Scientist: The target is a gamma-glutamylcyclotransferase AIG2-like domain-containing protein from Cyanophyceae.

Target sequence: MLKVFVYGTLQPGEANFPRYCAPYHPHIEKAFIPGKLYQLPVGYPALTPEPGWVEGCLLRFRDPNVLGKLDVLEDYQPGRSPSLNEYQRRQAPVYTETKTLLTEAWVYGMTPEKVAQLGGTPFSGSRWTANQNFSNF

Starting nanobody, numbered sequentially along the chain: EVQLVESGGGLVKPGGSLRLSCAASGFTVSSRRMFWFRQAPGKEREFVSAILEGGRTQYADSVKGRFTISRDNAKNSLYLQMNSLRAEDTAVYYCVTPRNEYRPGPYYWGQGTLVTVSS

Computed backbone of the complex, before any changes:
């Protein structure tokens, strides 16, 4: 069972869920992670390990090969220099809304330094959603 | 094939102005988020400015109020007007667009154009 915490475009109802998650029929559960949420000018969010509390979803996949497909989507390569990856993939504890530990899960996070290099700004809410103004496409 | 070709770099004195251009081919500049990034010697590439699909603009704090991003849809081109230039603005400037929306790299990058701000 592959466990992934998603907080951005891979959430149910967000742009990448239908292509990259839905075909594998994951179990979906609301979940929370300690961290700080940023909006990047490139159009997707970033999560840092700074103090904060972020709502997302815990996805459970039966097929462990989904992780490699998500790595391709996130342009994460474990064998290359960390500076060449926008996101770093790590195991992290995820929680219920009442702060009870659910499990460890994979998450794609970013350092505060990388967020600054990409022009990220703090997101004012605890749950990211794409700006409703994506209607231009 | 997507191509981005920057021009307009050069040597300029502090306080001066310079206008960078980026000619795009293989896509329509109005249909994508377009960016300027820069890389100073010995440093990582960093965000300078963006113009989003709907025309909304964003700027790094270090350039806000001095630089203006724009596009010309008839010429399929992106521009960066740089005013009140400082020595710390010395860098290679890159025109950038994501290969795919709503996901991290890889991006399409131009070859870059050098801007040197020096007495």
């Amino acid at each position: 069972m592959l466990k992934v915490f998603v907080y951005g475009t891979l959430q149910p109802g967000e742009a990448n869920f239908p292509r990259y998650c839905a075909p594998y029929h994951p179990h979906i559960e609301k979940a929370f992670i300690p961290g700080k949420l940023y909006q990047l000018p490139v159009g997707y969010p970033a999560l840092t390990p700074e103090p904060g509390w972020v709502e997302g979803c815990l996805l459970r996949f039966r097929d462990p090969n989904v992780l490699g497909k998500l790595d391709v989507l996130e342009d994460y390569q474990p064998g290359r220099s960390p500076s060449l990856n926008e996101y770093q993939r790590r195991q992290a504890p995820v929680y219920t809304e009442t702060k009870t530990l659910l499990t460890e899960a994979w998450v794609y996070g970013m350092t505060p330094e990388k967020v600054a290099q990409l022009g990220g700004t703090p997101f004012s809410g605890s749950r990211w959603t794409a700006n409703q103004n994506f209607s231009n496409f | 094939e997507v191509q981005l070709v920057e021009s307009g770099g050069g040597l300029v004195k502090p306080g001066g102005s310079l206008r960078l251009s980026c000619a795009a081919s293989g896509f329509t500049v109005s249909s994508r988020r377009m960016f300027w990034f820069r890389q100073a010697p010995g440093k990582e590439r960093e965000f300078v400015s963006a113009i989003l699909e709907g025309g909304r603009t964003q700027y790094a704090d270090s350039v806000k109020g001095r630089f203006t991003i724009s596009r010309d849809n008839a010429k399929n081109s992106l521009y960066l007007q740089m005013n009140s230039l400082r020595a710390e603005d010395t860098a290679v400037y890159y025109c950038v667009t994501p290969r795919n929306e709503y996901r991290p790299g890889p991006y399409y990058w131009g070859q870059g154009t050098l801007v040197t701000v020096s007495s």

All structures and binding changes here are computed predictions, not laboratory measurements.

What happens when the binder's CDR3 takes Tyr102 to Arg together with Tyr107 to Phe?

Colleague: The pair is predicted to weaken binding greatly. In the starting design, Tyr102 rests against target Ala15 and its backbone hydrogen-bonds to Asn16, while Tyr107 hydrogen-bonds to target Tyr44 and Glu86. Phe lacks the hydroxyl for such bonds, but the mutant cannot be placed reliably, and neither replacement can be blamed alone.

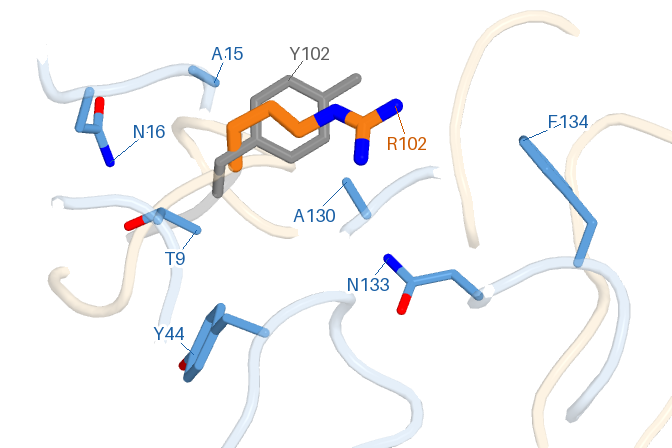
Binder Tyr102 to Arg, with the old side chain gray, the new one orange, and target residues including Ala15 and Asn16 blue. These views use one predicted model apiece and draw its polar contacts as dashes; the text counts only contacts that most of the models share.

Scientist: And Asn100 to Glu, also in CDR3?

Colleague: It comes out far ahead in the prediction and becomes the current lead. Asn100 has no consistent partner, and Glu only grazes target Arg19, though their opposite charges may help. Binder Tyr102 gains contacts with target Thr9, Gly43 and Ala130, while other CDR3 residues lose packing against target Leu73 and Glu86. The benefit may come from the loop settling differently.

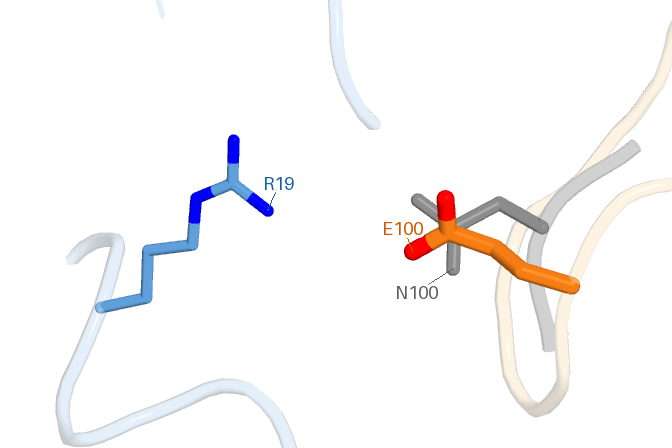
Binder Asn100 to Glu beside target Arg19.

Scientist: What about Arg33 to Trp in the binder's CDR1?

Colleague: That is predicted to be strongly deleterious. In the current lead, Arg33 hydrogen-bonds to the backbone of target Pro41 and lies against Val42. The mutant has no dependable pose, so it is only a guess that the rigid ring fits poorly in these surroundings.

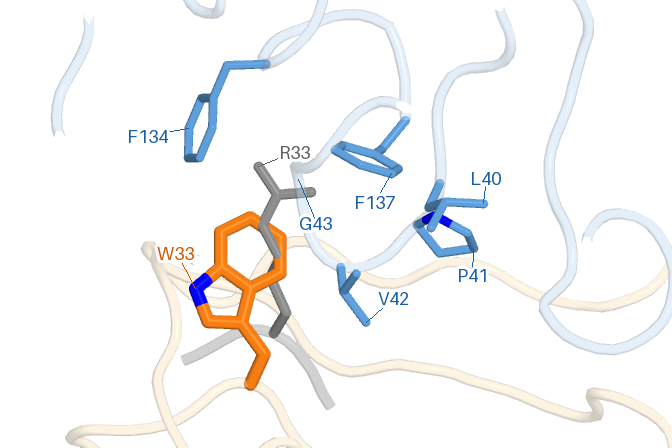
Binder Arg33 to Trp near target Pro41, Val42 and Phe134.

Scientist: How does Pro104 to Arg in CDR3 fare?

Colleague: It falls far behind in the prediction. Pro104 nestles among target Tyr44, Glu74 and Tyr87. No convincing complex emerges with Arg, whose long, charged chain may not suit a site occupied by a compact ring.

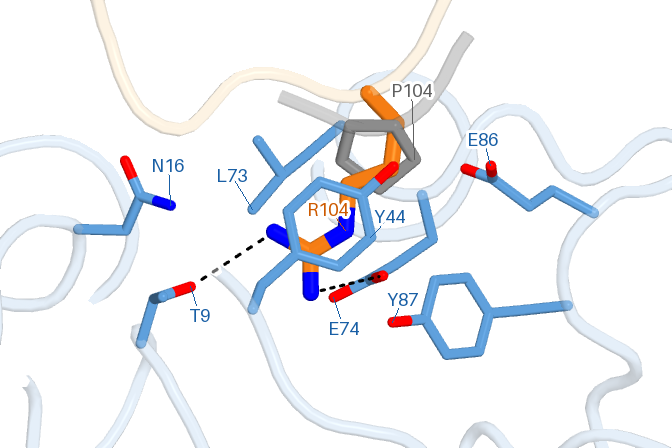
Binder Pro104 to Arg among target Tyr44, Glu74 and Tyr87.

Scientist: And binder Pro104 to Ala?

Colleague: Predicted binding weakens sharply. Ala still touches target Glu74 and Tyr87 and adds a backbone hydrogen bond with Leu73, but it misses Tyr44. Binder Arg33 also loses its hold on target Pro41 and Val42. Being small seems insufficient, and proline probably supplies both packing surface and a constrained loop shape.

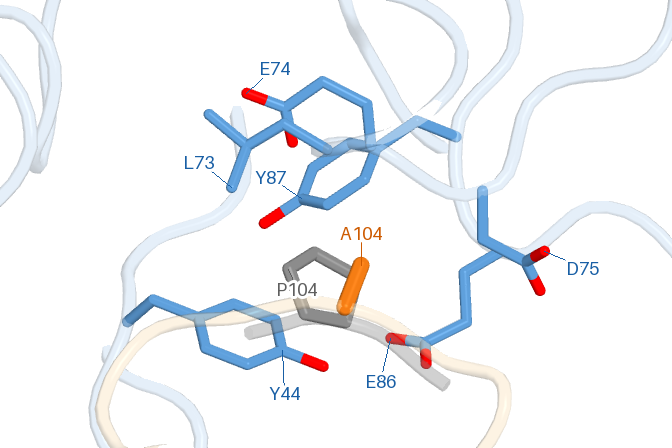
Binder Pro104 to Ala with target Tyr44, Leu73, Glu74 and Tyr87.

Scientist: What does Pro98 to Gln do, near the start of CDR3?

Colleague: It is predicted to strengthen binding, and joins Glu100 in the current lead. Pro98 makes no lasting contact, whereas Gln lies against target Val42 and hydrogen-bonds to its backbone. The amide appears to reach a polar group that proline cannot use.

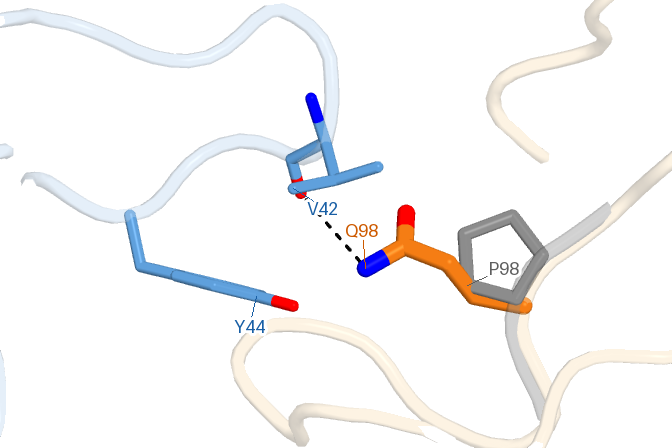
Binder Pro98 to Gln near target Val42 and Tyr44.

Scientist: What about Arg103 to Lys in the same loop?

Colleague: The mutant comes out behind in the prediction. Arg103 hydrogen-bonds to target Tyr20 but sits near the similarly charged Arg19. Lys keeps the Tyr20 bond and adds contact with target Leu73, so the contacts do not explain the loss.

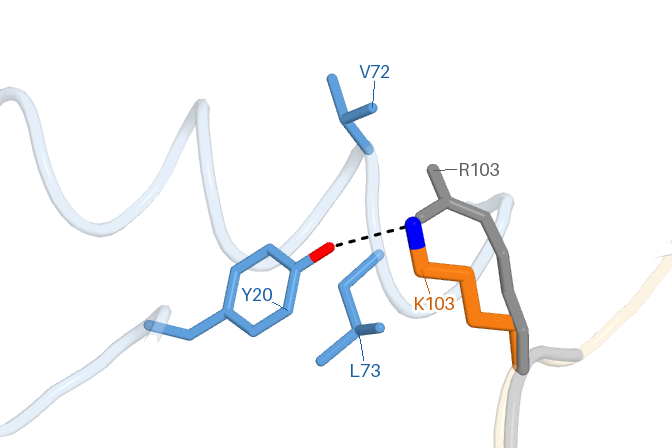
Binder Arg103 to Lys near target Tyr20, Val72 and Leu73.

Scientist: Suppose CDR3 takes Gly105 to Lys and Tyr107 to Asn together.

Colleague: Together they are predicted to be highly deleterious. The Gly105 backbone hydrogen-bonds to target Glu86, and Tyr107 bonds to both Glu86 and Tyr44. Lys may restrict the loop and Asn may be too short, but the mutant's placement is uncertain and the effects cannot be separated.

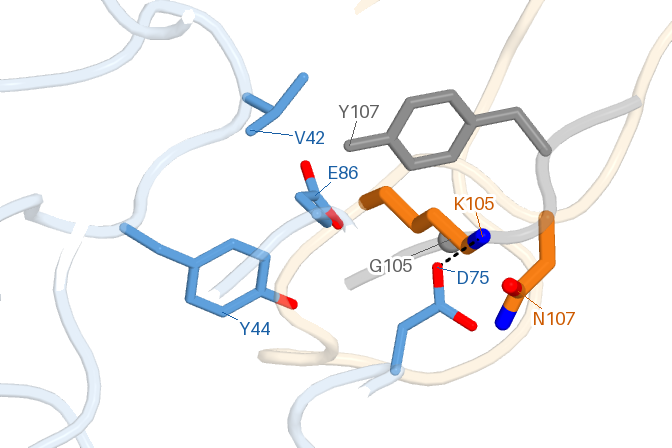
Binder Gly105 to Lys and Tyr107 to Asn near target Tyr44, Asp75 and Glu86.

Scientist: And binder Arg33 to Phe with Arg103 to Met?

Colleague: That mutant lands far behind in the prediction. Phe33 only brushes target Val42 and cannot bond to the Pro41 backbone. Met103 touches target Leu73 but gives up the Tyr20 hydrogen bond. Binder Phe35 also loses target Pro41, and binder Phe47 loses target Leu118 and Gly119. Either missing hydrogen bond might contribute to this wider loosening.

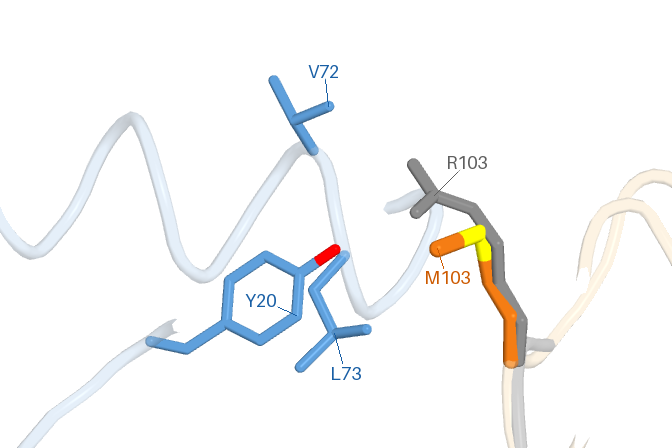
Binder Arg103 to Met near target Tyr20, Val72 and Leu73.

Scientist: What about Arg33 to Trp combined with Leu52 to Tyr in CDR2?

Colleague: The combination is predicted to be beneficial, and both replacements enter the current lead. Trp33 lies against target Val42, Gly43 and Phe134 and hydrogen-bonds to the Phe134 backbone. Where Leu52 hardly reaches target Pro41, Tyr52 bonds to its backbone and also contacts Phe134.

Tyr52 thus takes over the bond Arg33 made, which may explain why Trp is favored here but not alone. Binder Gln98 is also present now, however, and no mutant isolates Tyr52.

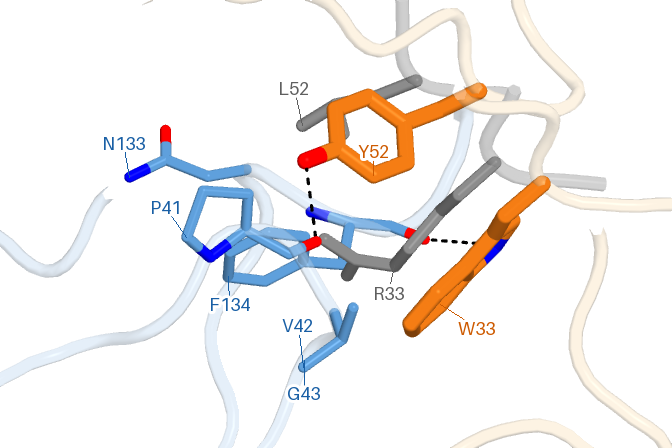
Binder Arg33 to Trp and Leu52 to Tyr with target Pro41, Val42, Gly43 and Phe134.

Scientist: How does binder Gly105 to Lys do by itself?

Colleague: It is predicted to weaken binding severely. Gly105 now only skims target Tyr44, Asp75 and Glu86. Lys leans on Tyr44 and forms a salt bridge with target Glu74, but the binder shifts. Its Phe37, Gln98 and Tyr102 lose packing against target Leu118, Val42 and Thr9, respectively. The new contacts apparently do not repay that displacement.

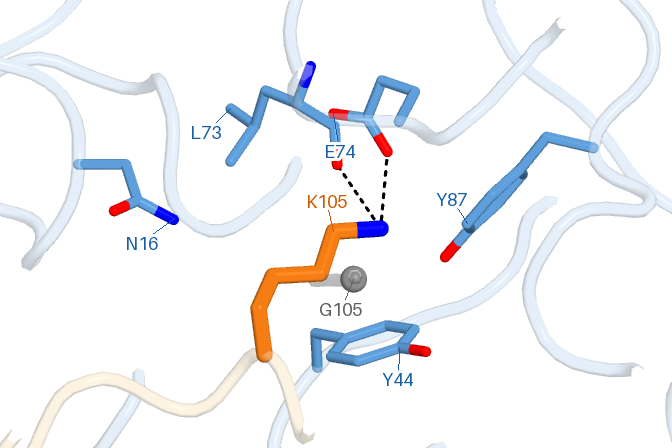
Binder Gly105 to Lys near target Tyr44 and Glu74, with the old binder overlaid on the new pose.

Scientist: And binder Pro104 to Val?

Colleague: It trails the current lead by a wide margin in the prediction, with no trustworthy pose. Val is nonpolar and close to proline in size, which suggests that fitting against target Tyr44, Glu74 and Tyr87 depends on the ring itself.

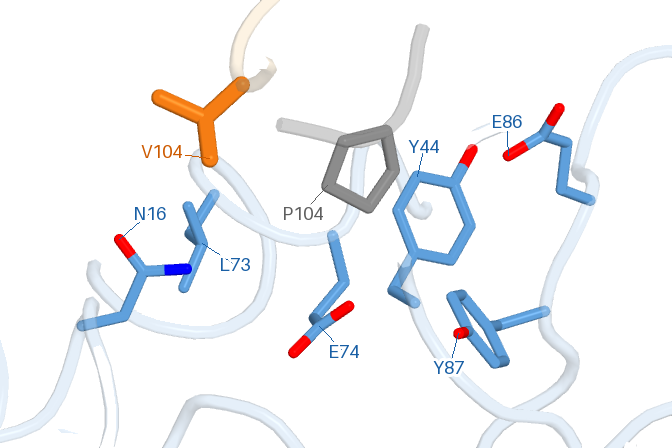
Binder Pro104 to Val, overlaid on the earlier pose, near target Tyr44, Glu74 and Tyr87.

Scientist: What happens with Phe35 to Val in CDR1?

Colleague: Binding is predicted to be much weaker. Phe35 covers target Pro41 and Val42. The shorter Val probably cannot span that nonpolar patch, although the mutant's structure is too uncertain to show this.

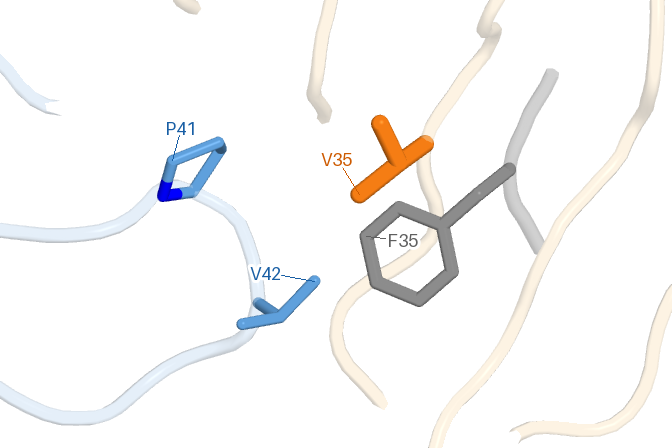
Binder Phe35 to Val beside target Pro41 and Val42.

Scientist: What about binder Tyr102 to Phe?

Colleague: It is predicted to be neutral, so the current lead keeps Tyr. Both rings contact target Thr9, Ala15, Gly43 and Ala130, and the bond to target Asn16 survives because it uses the binder's backbone. The hydroxyl appears dispensable.

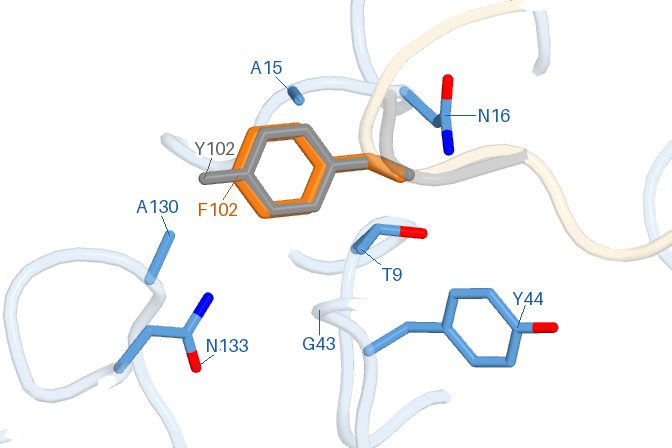
Binder Tyr102 to Phe among target Thr9, Ala15, Asn16, Gly43 and Ala130.

Scientist: And binder Gly105 to Pro?

Colleague: That comes out far behind in the prediction, without a credible bound arrangement. Glycine makes only glancing contact with the target, so the losses with both Pro and Lys suggest that its small size or backbone freedom matters.

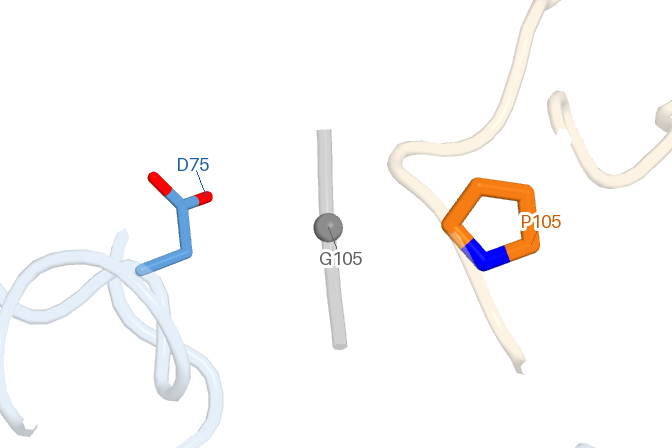
Binder Gly105 to Pro, overlaid on the earlier pose, near target Asp75.

Scientist: What does Gly54 to Ser do in CDR2?

Colleague: Predicted binding is essentially unchanged, and Gly stays. Gly54 just grazes target Asn136, while Ser hydrogen-bonds to the backbone of target Phe137. Binder Trp33 and Tyr52 also gain contact with Phe137, but Trp33 loses packing against target Phe134, so the changes may cancel.

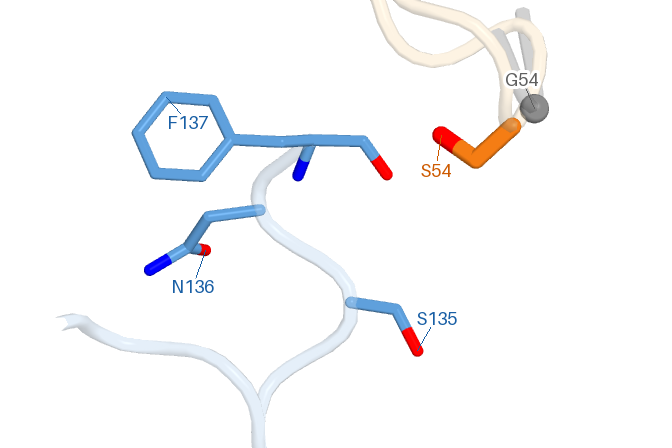
Binder Gly54 to Ser near target Ser135, Asn136 and Phe137.

Scientist: And binder Trp33 to Arg with Glu100 to Asp?

Colleague: The pair is predicted to be strongly deleterious. Arg33 bonds to the backbones of target Pro41 and Val42, but the tryptophan packing disappears and binder Tyr52 loses its bond to Pro41. The shorter Asp100 no longer reaches target Arg19. Arg33 and Tyr52 may compete for one partner, though either replacement could account for the drop.

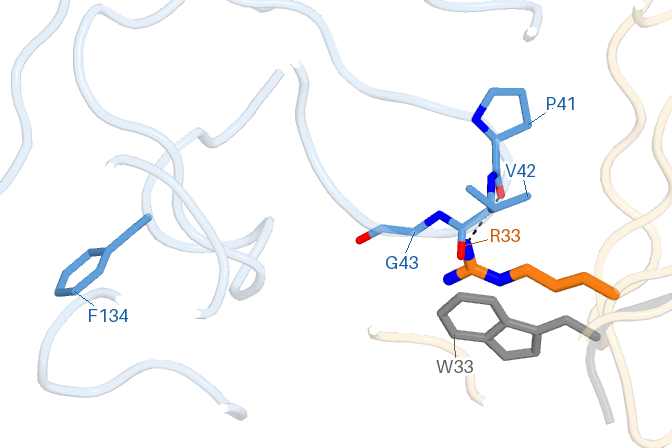
Binder Trp33 to Arg near target Pro41, Val42, Gly43 and Phe134.

Scientist: Which design is best overall?

Colleague: The one carrying Arg33 to Trp, Leu52 to Tyr, Pro98 to Gln and Asn100 to Glu. It comes out far ahead of the start in the prediction, with a confidently modelled interface.

Its sequence: EVQLVESGGGLVKPGGSLRLSCAASGFTVSSRWMFWFRQAPGKEREFVSAIYEGGRTQYADSVKGRFTISRDNAKNSLYLQMNSLRAEDTAVYYCVTQREEYRPGPYYWGQGTLVTVSS

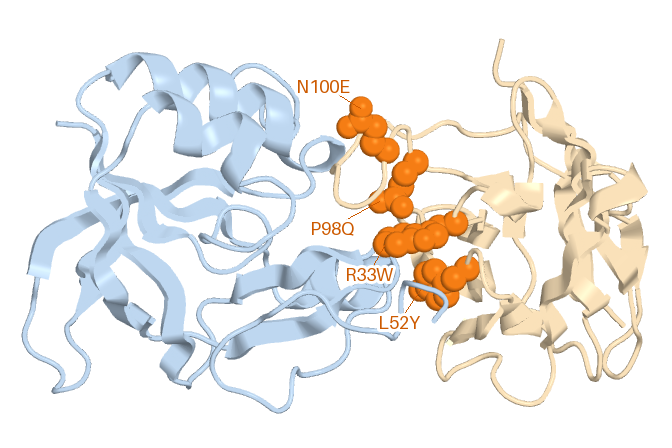
The final complex, with the target pale blue, the binder pale orange, and side chains that differ from the start as orange spheres.

Scientist: So what does this target want from a binder?

Colleague: The predictions favor covering target Pro41 and Val42 with aromatic rings while hydrogen-bonding to their backbone. Binder Phe35, Gln98 and the Trp33 and Tyr52 pair share that work, and the pair also reaches target Phe134. Framework Phe37 and Phe47 rest against target Leu118, though no mutant probes them.

In CDR3, the predictions favor Glu at 100, Tyr or Phe at 102, Arg over Lys at 103, Pro at 104 and Gly at 105. Binder Tyr107 bonds to target Tyr44 and Glu86 and looks worth keeping, although it is only replaced alongside other residues.

They disfavor shrinking binder Phe35, replacing Pro104 or Gly105 even for a new hydrogen bond or salt bridge, and removing Arg33 without supplying another donor for the backbone of target Pro41.